# Fitting a nanobody to the helical face of a bacterial ABM domain

The surface this nanobody covers is a mostly helical patch on a bacterial ABM domain-containing protein. It combines nonpolar side chains, including proline and phenylalanine, with polar and acidic ones.

Target sequence: MSVRVTLNCQVKPDQFQTLLPFLEDNLPNVRGFKGNMQVKVLFDEKNNEMFLDEEWLTLESHQAYLNFIEQNGILEELGSFLLAPPTIKYFDKVEI

Starting nanobody: EVQLVESGGGLVQAGGSLRLSCVASGIDVSKRVLAWYRQPPGNERDWVATIFRSNIRYADSVKGRFTVSRDNAKNTLYLQMNSLEPEDTATYYCWDHRNEIWGQGTLVTVSS

Modelled complex:
Amino acid sequence: MSVRVTLNCQVKPDQFQTLLPFLEDNLPNVRGFKGNMQVKVLFDEKNNEMFLDEEWLTLESHQAYLNFIEQNGILEELGSFLLAPPTIKYFDKVEI
Amino acid sequence: EVQLVESGGGLVQAGGSLRLSCVASGIDVSKRVLAWYRQPPGNERDWVATIFRSNIRYADSVKGRFTVSRDNAKNTLYLQMNSLEPEDTATYYCWDHRNEIWGQGTLVTVSS
Repeated sequence: MSVRVTLNCQVKPDQFQTLLPFLEDNLPNVRGFKGNMQVKVLFDEKNNEMFLDEEWLTLESHQAYLNFIEQNGILEELGSFLLAPPTIKYFDKVEI
Repeated sequence: EVQLVESGGGLVQAGGSLRLSCVASGIDVSKRVLAWYRQPPGNERDWVATIFRSNIRYADSVKGRFTVSRDNAKNTLYLQMNSLEPEDTATYYCWDHRNEIWGQGTLVTVSS
């Protein structure tokens, strides 16, 4: 059963346009990482809020990805665009 | 220590061209998210363009007229400005997001 992963990101004022090229460079790496099934990027311009809506094969595959980007500096760079660390939540799909 | 130094500004007639330079020290421009901003007289700074590796984005107001490039050997970011209009009059700044550092700016004046 796949896992839904959400990242809520409060972007620093006027920084979304400077963040976009960074995201564009890194999204293929996310989408190609073992266990990634989907990544969608949503943005609420009024509140400077970015929402990453992801689907992963397992919790462990997402945690492996987080460790990878922590070790190579991508997570720190993402964090430099944000007012606070992302809020990360994991959801299981409910059959209905 | 990180420093950014802009140059190449000046007075130009409408329809003309200028190339701005931003020489960096203390960072590697090939590995940084870098941006151009401009501040028109008496107004707030406006975003112009951002570059990271091969990914570049432009403000709608400059798209097709302005081009960002890098010379990694000179650790320099460029802004080529073509088809200049009076509303492009501003002090232009380069910006290193990670260190939150601005250059001192270079003034571009476009006369009609």

Both the structures and the effects on binding described here are computed, with nothing measured at the bench. Residues are numbered sequentially along each chain, without an antibody numbering scheme. Each candidate is built from and compared with the parent sequence, meaning the best design up to that point, and all mutations are in the nanobody.

## V33Y, F52L and R57G

Val33 in CDR1 rests against target Thr18 and Phe81. In CDR2, Phe52 covers target Pro21, Phe22 and Asp25, while Arg57 lies along target Leu20 and Pro21 and forms a salt bridge with Glu24.

With tyrosine, leucine and glycine in their places, the candidate ranks lower and is set aside. Its placement on the target is uncertain, so the new contacts are unknown. Crowding at position 33 or lost contact in CDR2 could be responsible.

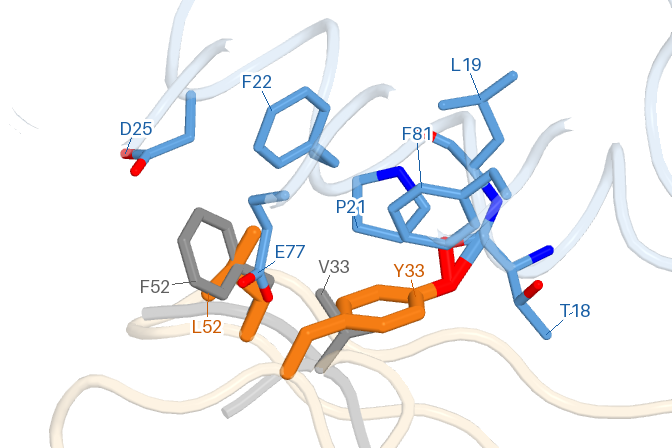
V33Y and F52L near target Thr18, Pro21, Phe22 and Phe81, with old side chains in gray, new ones in orange and target residues in blue. The close-ups each come from a single predicted structure, whose polar contacts are dashed; some don't hold up in repeat predictions, and the text doesn't count them.

## D28I and R53K

Asp28 in CDR1, which makes no lasting contact with the target, becomes isoleucine. Arg53 in CDR2, which leans on target Asp25 and pairs with its charge, becomes lysine.

Predicted affinity increases, and both mutations enter the parent sequence. Lys53 keeps the salt bridge, and Ile28 has no stable partner. Elsewhere, nanobody Thr50 gains a hydrogen bond to the backbone of target Gln17, while Asn55 loses its hydrogen bond to target Asp25 and Arg98 its salt bridge to target Glu76. These contacts do not readily explain the gain, and neither mutation can be credited alone.

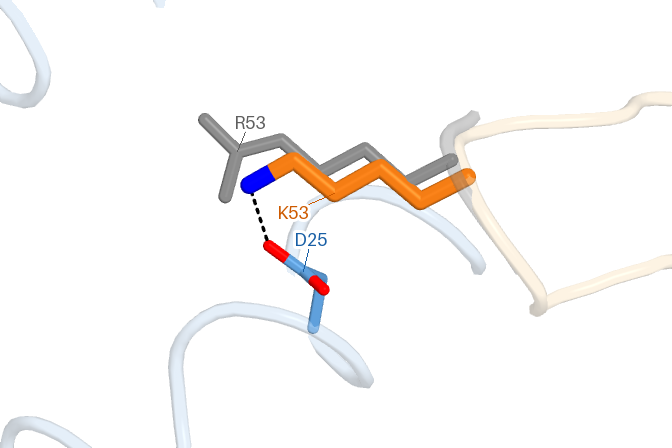
R53K beside target Asp25.

## R57G

This mutation removes the Arg57 side chain, which spans target Leu20 and Pro21 and pairs with Glu24.

The change is predicted to be harmful, and the candidate has no dependable bound structure. Arginine probably suits this spot because its hydrocarbon stem covers nonpolar surface while its charged tip reaches the acid. Glycine can do neither.

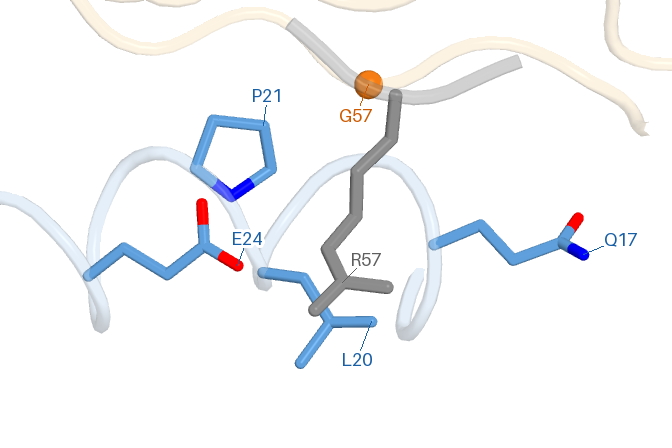
R57G with target Gln17, Leu20, Pro21 and Glu24.

## K53W, N55V and R57E

Tryptophan, valine and glutamate go into CDR2. They replace Lys53, paired with target Asp25; Asn55, touching target Pro21; and Arg57, paired with target Glu24.

This candidate is predicted to bind far more weakly and cannot be placed reliably. Charge is a plausible cause, since the loop gives up positive side chains and brings a carboxylate toward an acidic stretch of helix.

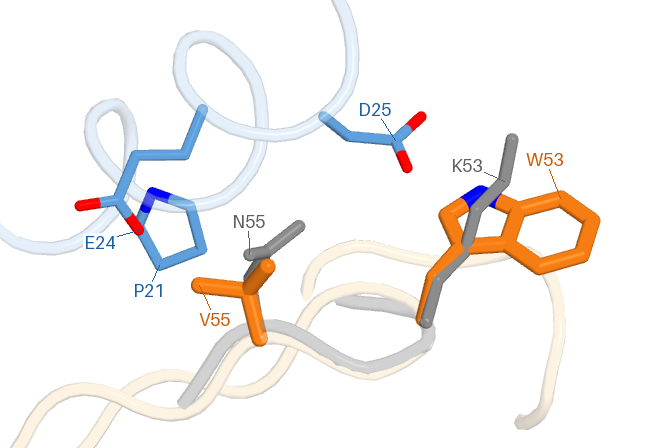
K53W and N55V overlaid on the parent's pose, near target Pro21, Glu24 and Asp25.

## V33P, F52T and N55R

Proline replaces Val33, which in this parent touches target Thr18, Phe22 and Phe81. Threonine replaces Phe52 over target Pro21, Phe22 and Asp25, and arginine replaces Asn55 beside target Pro21.

The modelled interface deteriorates sharply, leaving no trustworthy arrangement to inspect. Proline may distort the backbone, threonine offers much less nonpolar surface than a phenyl ring, and arginine may be too long here.

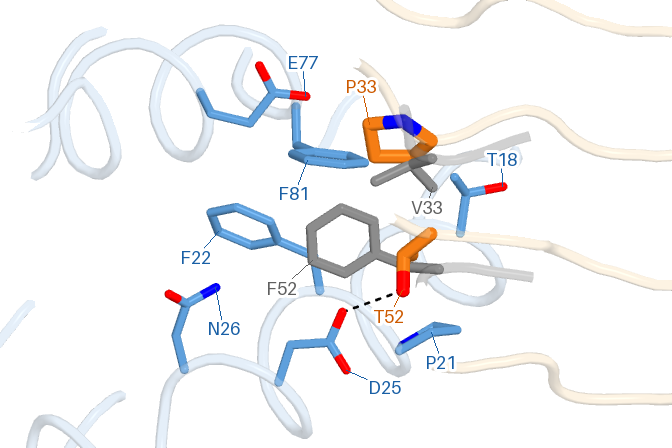
F52T and V33P among target Thr18, Pro21, Phe22, Asp25 and Phe81.

## N55H

Asn55, in contact with target Pro21, becomes histidine.

The mutation is predicted to be harmless but brings no clear gain, so the parent sequence stays. His55 reaches target Pro21, Glu24 and Asp25 and hydrogen-bonds to Asp25. Meanwhile, nanobody Arg32 loses its salt bridge to target Glu77 and Thr50 its bond to target Gln17, although Arg98 regains its pairing with target Glu76. The gains and losses may simply cancel.

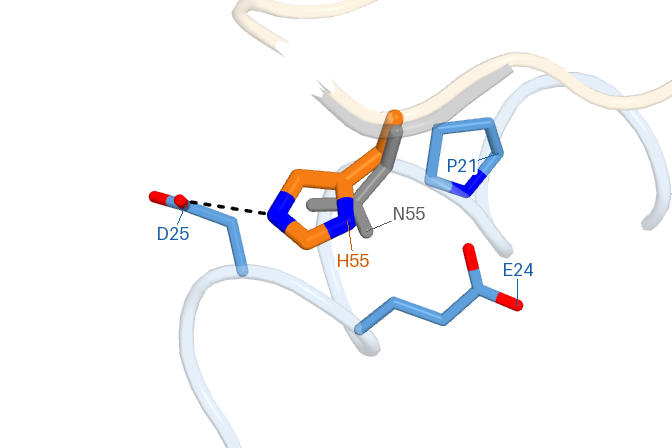
N55H next to target Pro21, Glu24 and Asp25.

## A35N

Ala35 in CDR1 only grazes target Thr18. Asparagine puts a longer, polar side chain there.

Predicted affinity increases greatly, and A35N is carried forward. Asn35 now sits against target Thr18, while nanobody Val33 loses contact with target Thr18 and Phe22, and Tyr37 loses its hydrogen bond to the backbone of target Asp14. Asparagine may fill space that alanine leaves open, but the contacts alone do not account for so large an effect.

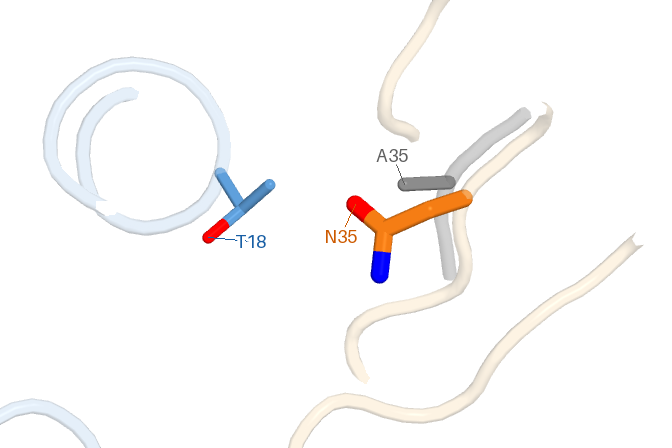
A35N beside target Thr18.

## R32Y, T50S and R98I

Arg32 in CDR1 and Arg98 in CDR3 both form salt bridges with target Glu77, and Arg98 also touches target Ser80. They become tyrosine and isoleucine. Thr50, seated on target Thr18 and Pro21, becomes serine.

The candidate ranks far lower, and its binding geometry is unresolved. Removing the positive charges near Glu77 is a likely cost, and losing threonine's methyl group may loosen the packing too.

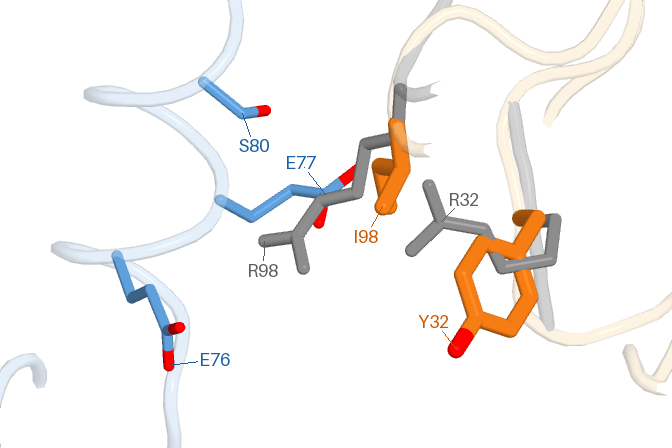
R98I and R32Y superimposed on the parent's pose, with target Glu76, Glu77 and Ser80.

## V33R, R57S and H97W

Val33, against target Phe81, becomes arginine. Arg57, on target Leu20, Pro21 and Glu24, becomes serine. Tryptophan replaces His97 in CDR3, which hydrogen-bonds to target Ser80 and nestles against Ser80 and Phe81.

Much weaker binding is predicted, with no credible pose. The larger side chains may crowd Phe81, and serine probably shares glycine's shortcomings at position 57.

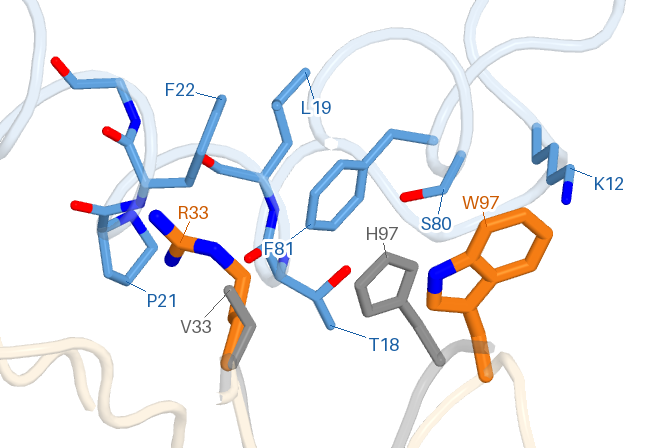
H97W and V33R laid onto the parent's pose, near target Thr18, Phe22, Ser80 and Phe81.

## N35D, F52V and W95E

Aspartate replaces Asn35 at target Thr18, and valine replaces Phe52 over target Pro21, Phe22 and Asp25. Trp95 in CDR3, which just brushes target Gln15, becomes glutamate.

Together these mutations are predicted to be very harmful, and the new contacts cannot be assigned. Adding negative charge toward an acidic surface may hurt, as may shrinking the aromatic side chain at position 52.

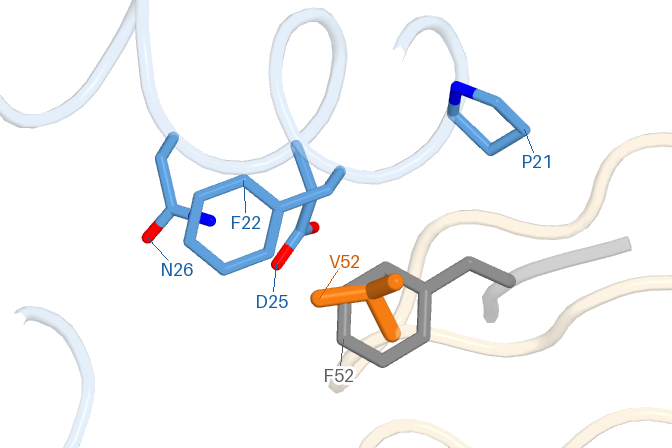
F52V with target Pro21, Phe22, Asp25 and Asn26.

## H97K

Lysine takes the place of His97, whose ring touches target Ser80 and Phe81 and which hydrogen-bonds to Ser80.

Predicted affinity decreases steeply, and no convincing complex emerges. Because the mutation comes alone, it shows that this position is sensitive. A compact ring that combines packing with hydrogen bonding seems to fit better than a flexible cation, even on an acidic target.

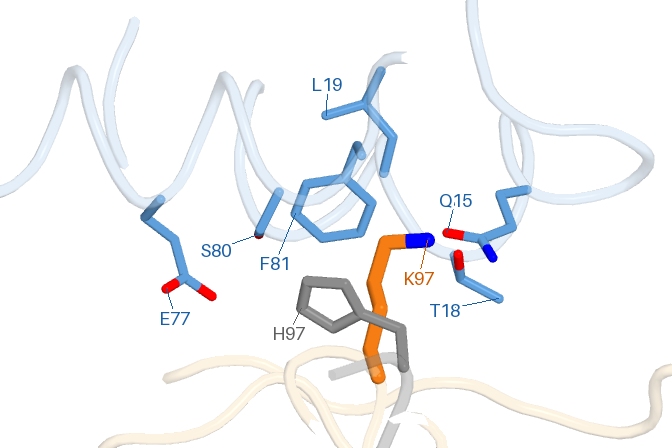
H97K overlaid on the parent's pose, near target Gln15, Glu77, Ser80 and Phe81.

## T50Y and R98G

Thr50, against target Thr18 and Pro21, grows to tyrosine. Arg98, paired with target Glu77 and touching Ser80, shrinks to glycine.

This pair ranks far below the parent sequence and gives no well-defined pose. Tyrosine may not fit so close to the helix, and glycine cannot keep the salt bridge. Either could dominate.

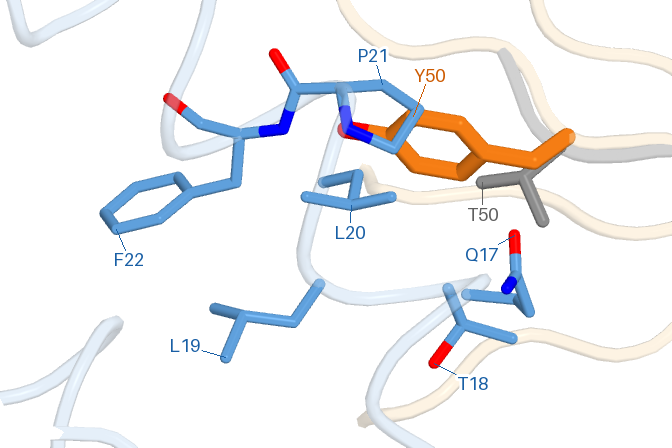
T50Y placed on the parent's pose, with target Gln17 through Phe22.

## N55H, W95Q and N99S

Histidine replaces Asn55, which in this parent touches target Pro21, Glu24 and Asp25. In CDR3, glutamine replaces Trp95, in marginal contact with target Gln15, and serine replaces Asn99, which has no regular target partner.

The modelled interface improves, and the candidate becomes the parent sequence. His55 keeps the packing and adds a hydrogen bond to target Asp25, while Gln95 and Ser99 make no persistent contact. Nanobody Trp47 gains contact with target Thr18, and His97 adds a hydrogen bond to the backbone of target Ser80, which Arg98 no longer rests against. N55H was neutral in an earlier parent, so the gain may come from an indirect CDR3 effect, the changed background or the combination.

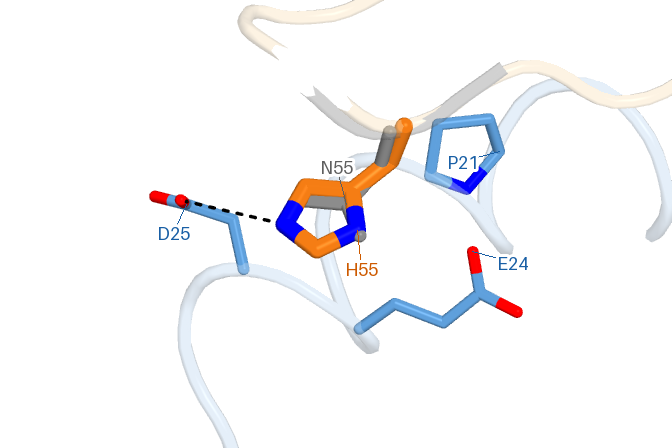
N55H alongside target Pro21, Glu24 and Asp25.

## V33L and H97M

Val33 and His97 both touch target Phe81, and His97 also hydrogen-bonds to the side chain and backbone of target Ser80. They become leucine and methionine.

The candidate is predicted to bind much more weakly, with its position on the target in doubt. Methionine cannot reproduce histidine's side-chain hydrogen bonding, and leucine may be too bulky, so extra hydrophobicity is apparently not enough near Phe81.

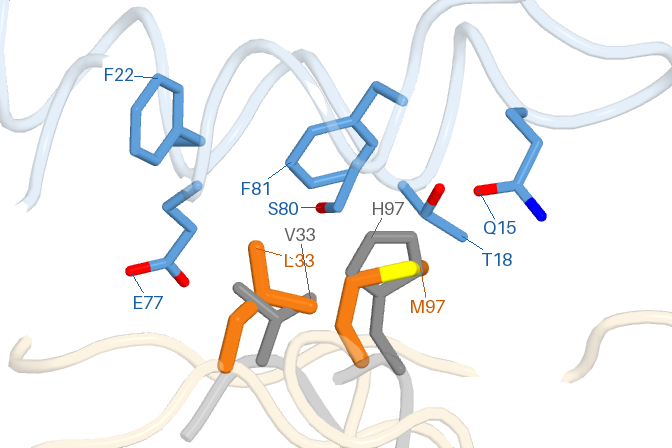
H97M and V33L among target Thr18, Phe22, Ser80 and Phe81.

## N35H, H55K and R57L

Asn35, now only skimming target Thr18, becomes histidine. His55, hydrogen-bonded to target Asp25, becomes lysine. Arg57, lying on target Leu20 and Pro21 and paired with Glu24, becomes leucine.

The modelled interface deteriorates badly, and no reliable contacts can be read. Leucine cannot pair with Glu24, while the other replacements may fit their spaces poorly.

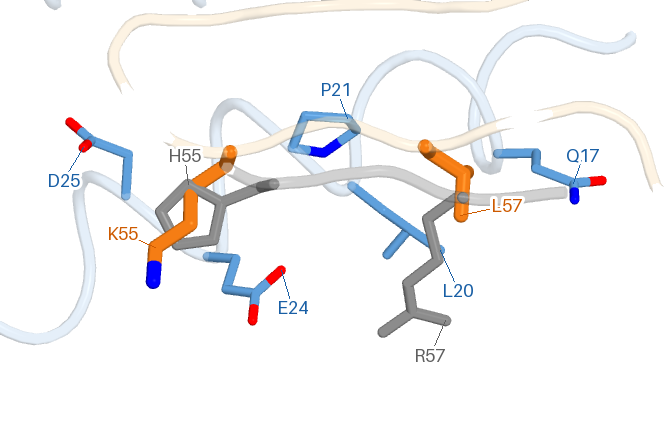
H55K and R57L with target Leu20, Pro21, Glu24 and Asp25.

## V33D and R98N

Aspartate replaces Val33 at target Phe81. Asparagine replaces Arg98, which here forms salt bridges with target Glu76 and Glu77.

Predicted affinity decreases greatly, and the parent sequence is kept. Asp33 makes only glancing contact with target Thr18, Phe22 and Phe81, and Asn98 hardly reaches target Glu77 and Ser80. A carboxylate beside aromatic rings and the loss of the salt bridges are both likely costs.

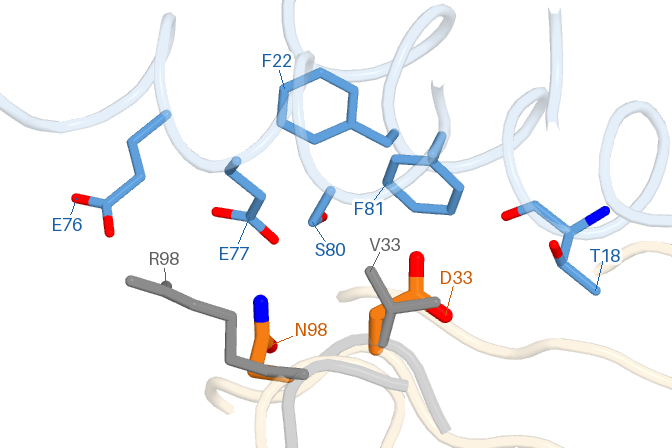
V33D and R98N near target Phe22, Glu76, Glu77 and Phe81.

## The resulting design: D28I, A35N, R53K, N55H, W95Q and N99S

The best design overall carries these mutations, ranks far higher than the starting nanobody and has a confidently predicted interface.

Final sequence: EVQLVESGGGLVQAGGSLRLSCVASGIIVSKRVLNWYRQPPGNERDWVATIFKSHIRYADSVKGRFTVSRDNAKNTLYLQMNSLEPEDTATYYCQDHRSEIWGQGTLVTVSS

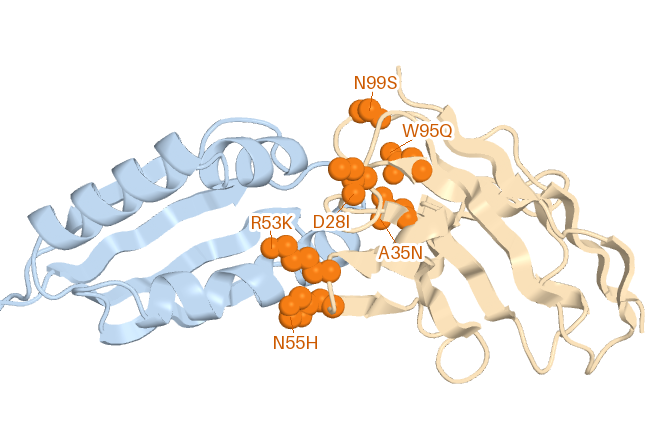
The whole final complex, with the target in pale blue, the nanobody in pale orange and side chains that differ from the start as orange spheres.

## What this target wants from a binder

The predictions favor close, uncharged packing flanked by positive charges. Nanobody Trp47, Thr50 and Phe52 cover the target helix around Thr18, Pro21 and Phe22, while a small nonpolar Val33 and a hydrogen-bonding His97 meet target Phe81 and Ser80 respectively. Lys53, Arg57 and Arg98 pair with target Asp25, Glu24 and the neighbouring Glu76 and Glu77. Position 55 accepts asparagine or histidine.

The firmest evidence comes from single mutations, where the predictions favor asparagine over alanine at 35, arginine over glycine at 57, and histidine over lysine at 97. Support for keeping Val33, Thr50, Phe52 and Arg98 is less direct, because they change only in combinations. On that evidence, the predictions favor designs that avoid stripping the basic side chains, adding acids to the binding face, shrinking Phe52 or forcing bulk into positions 33 and 50.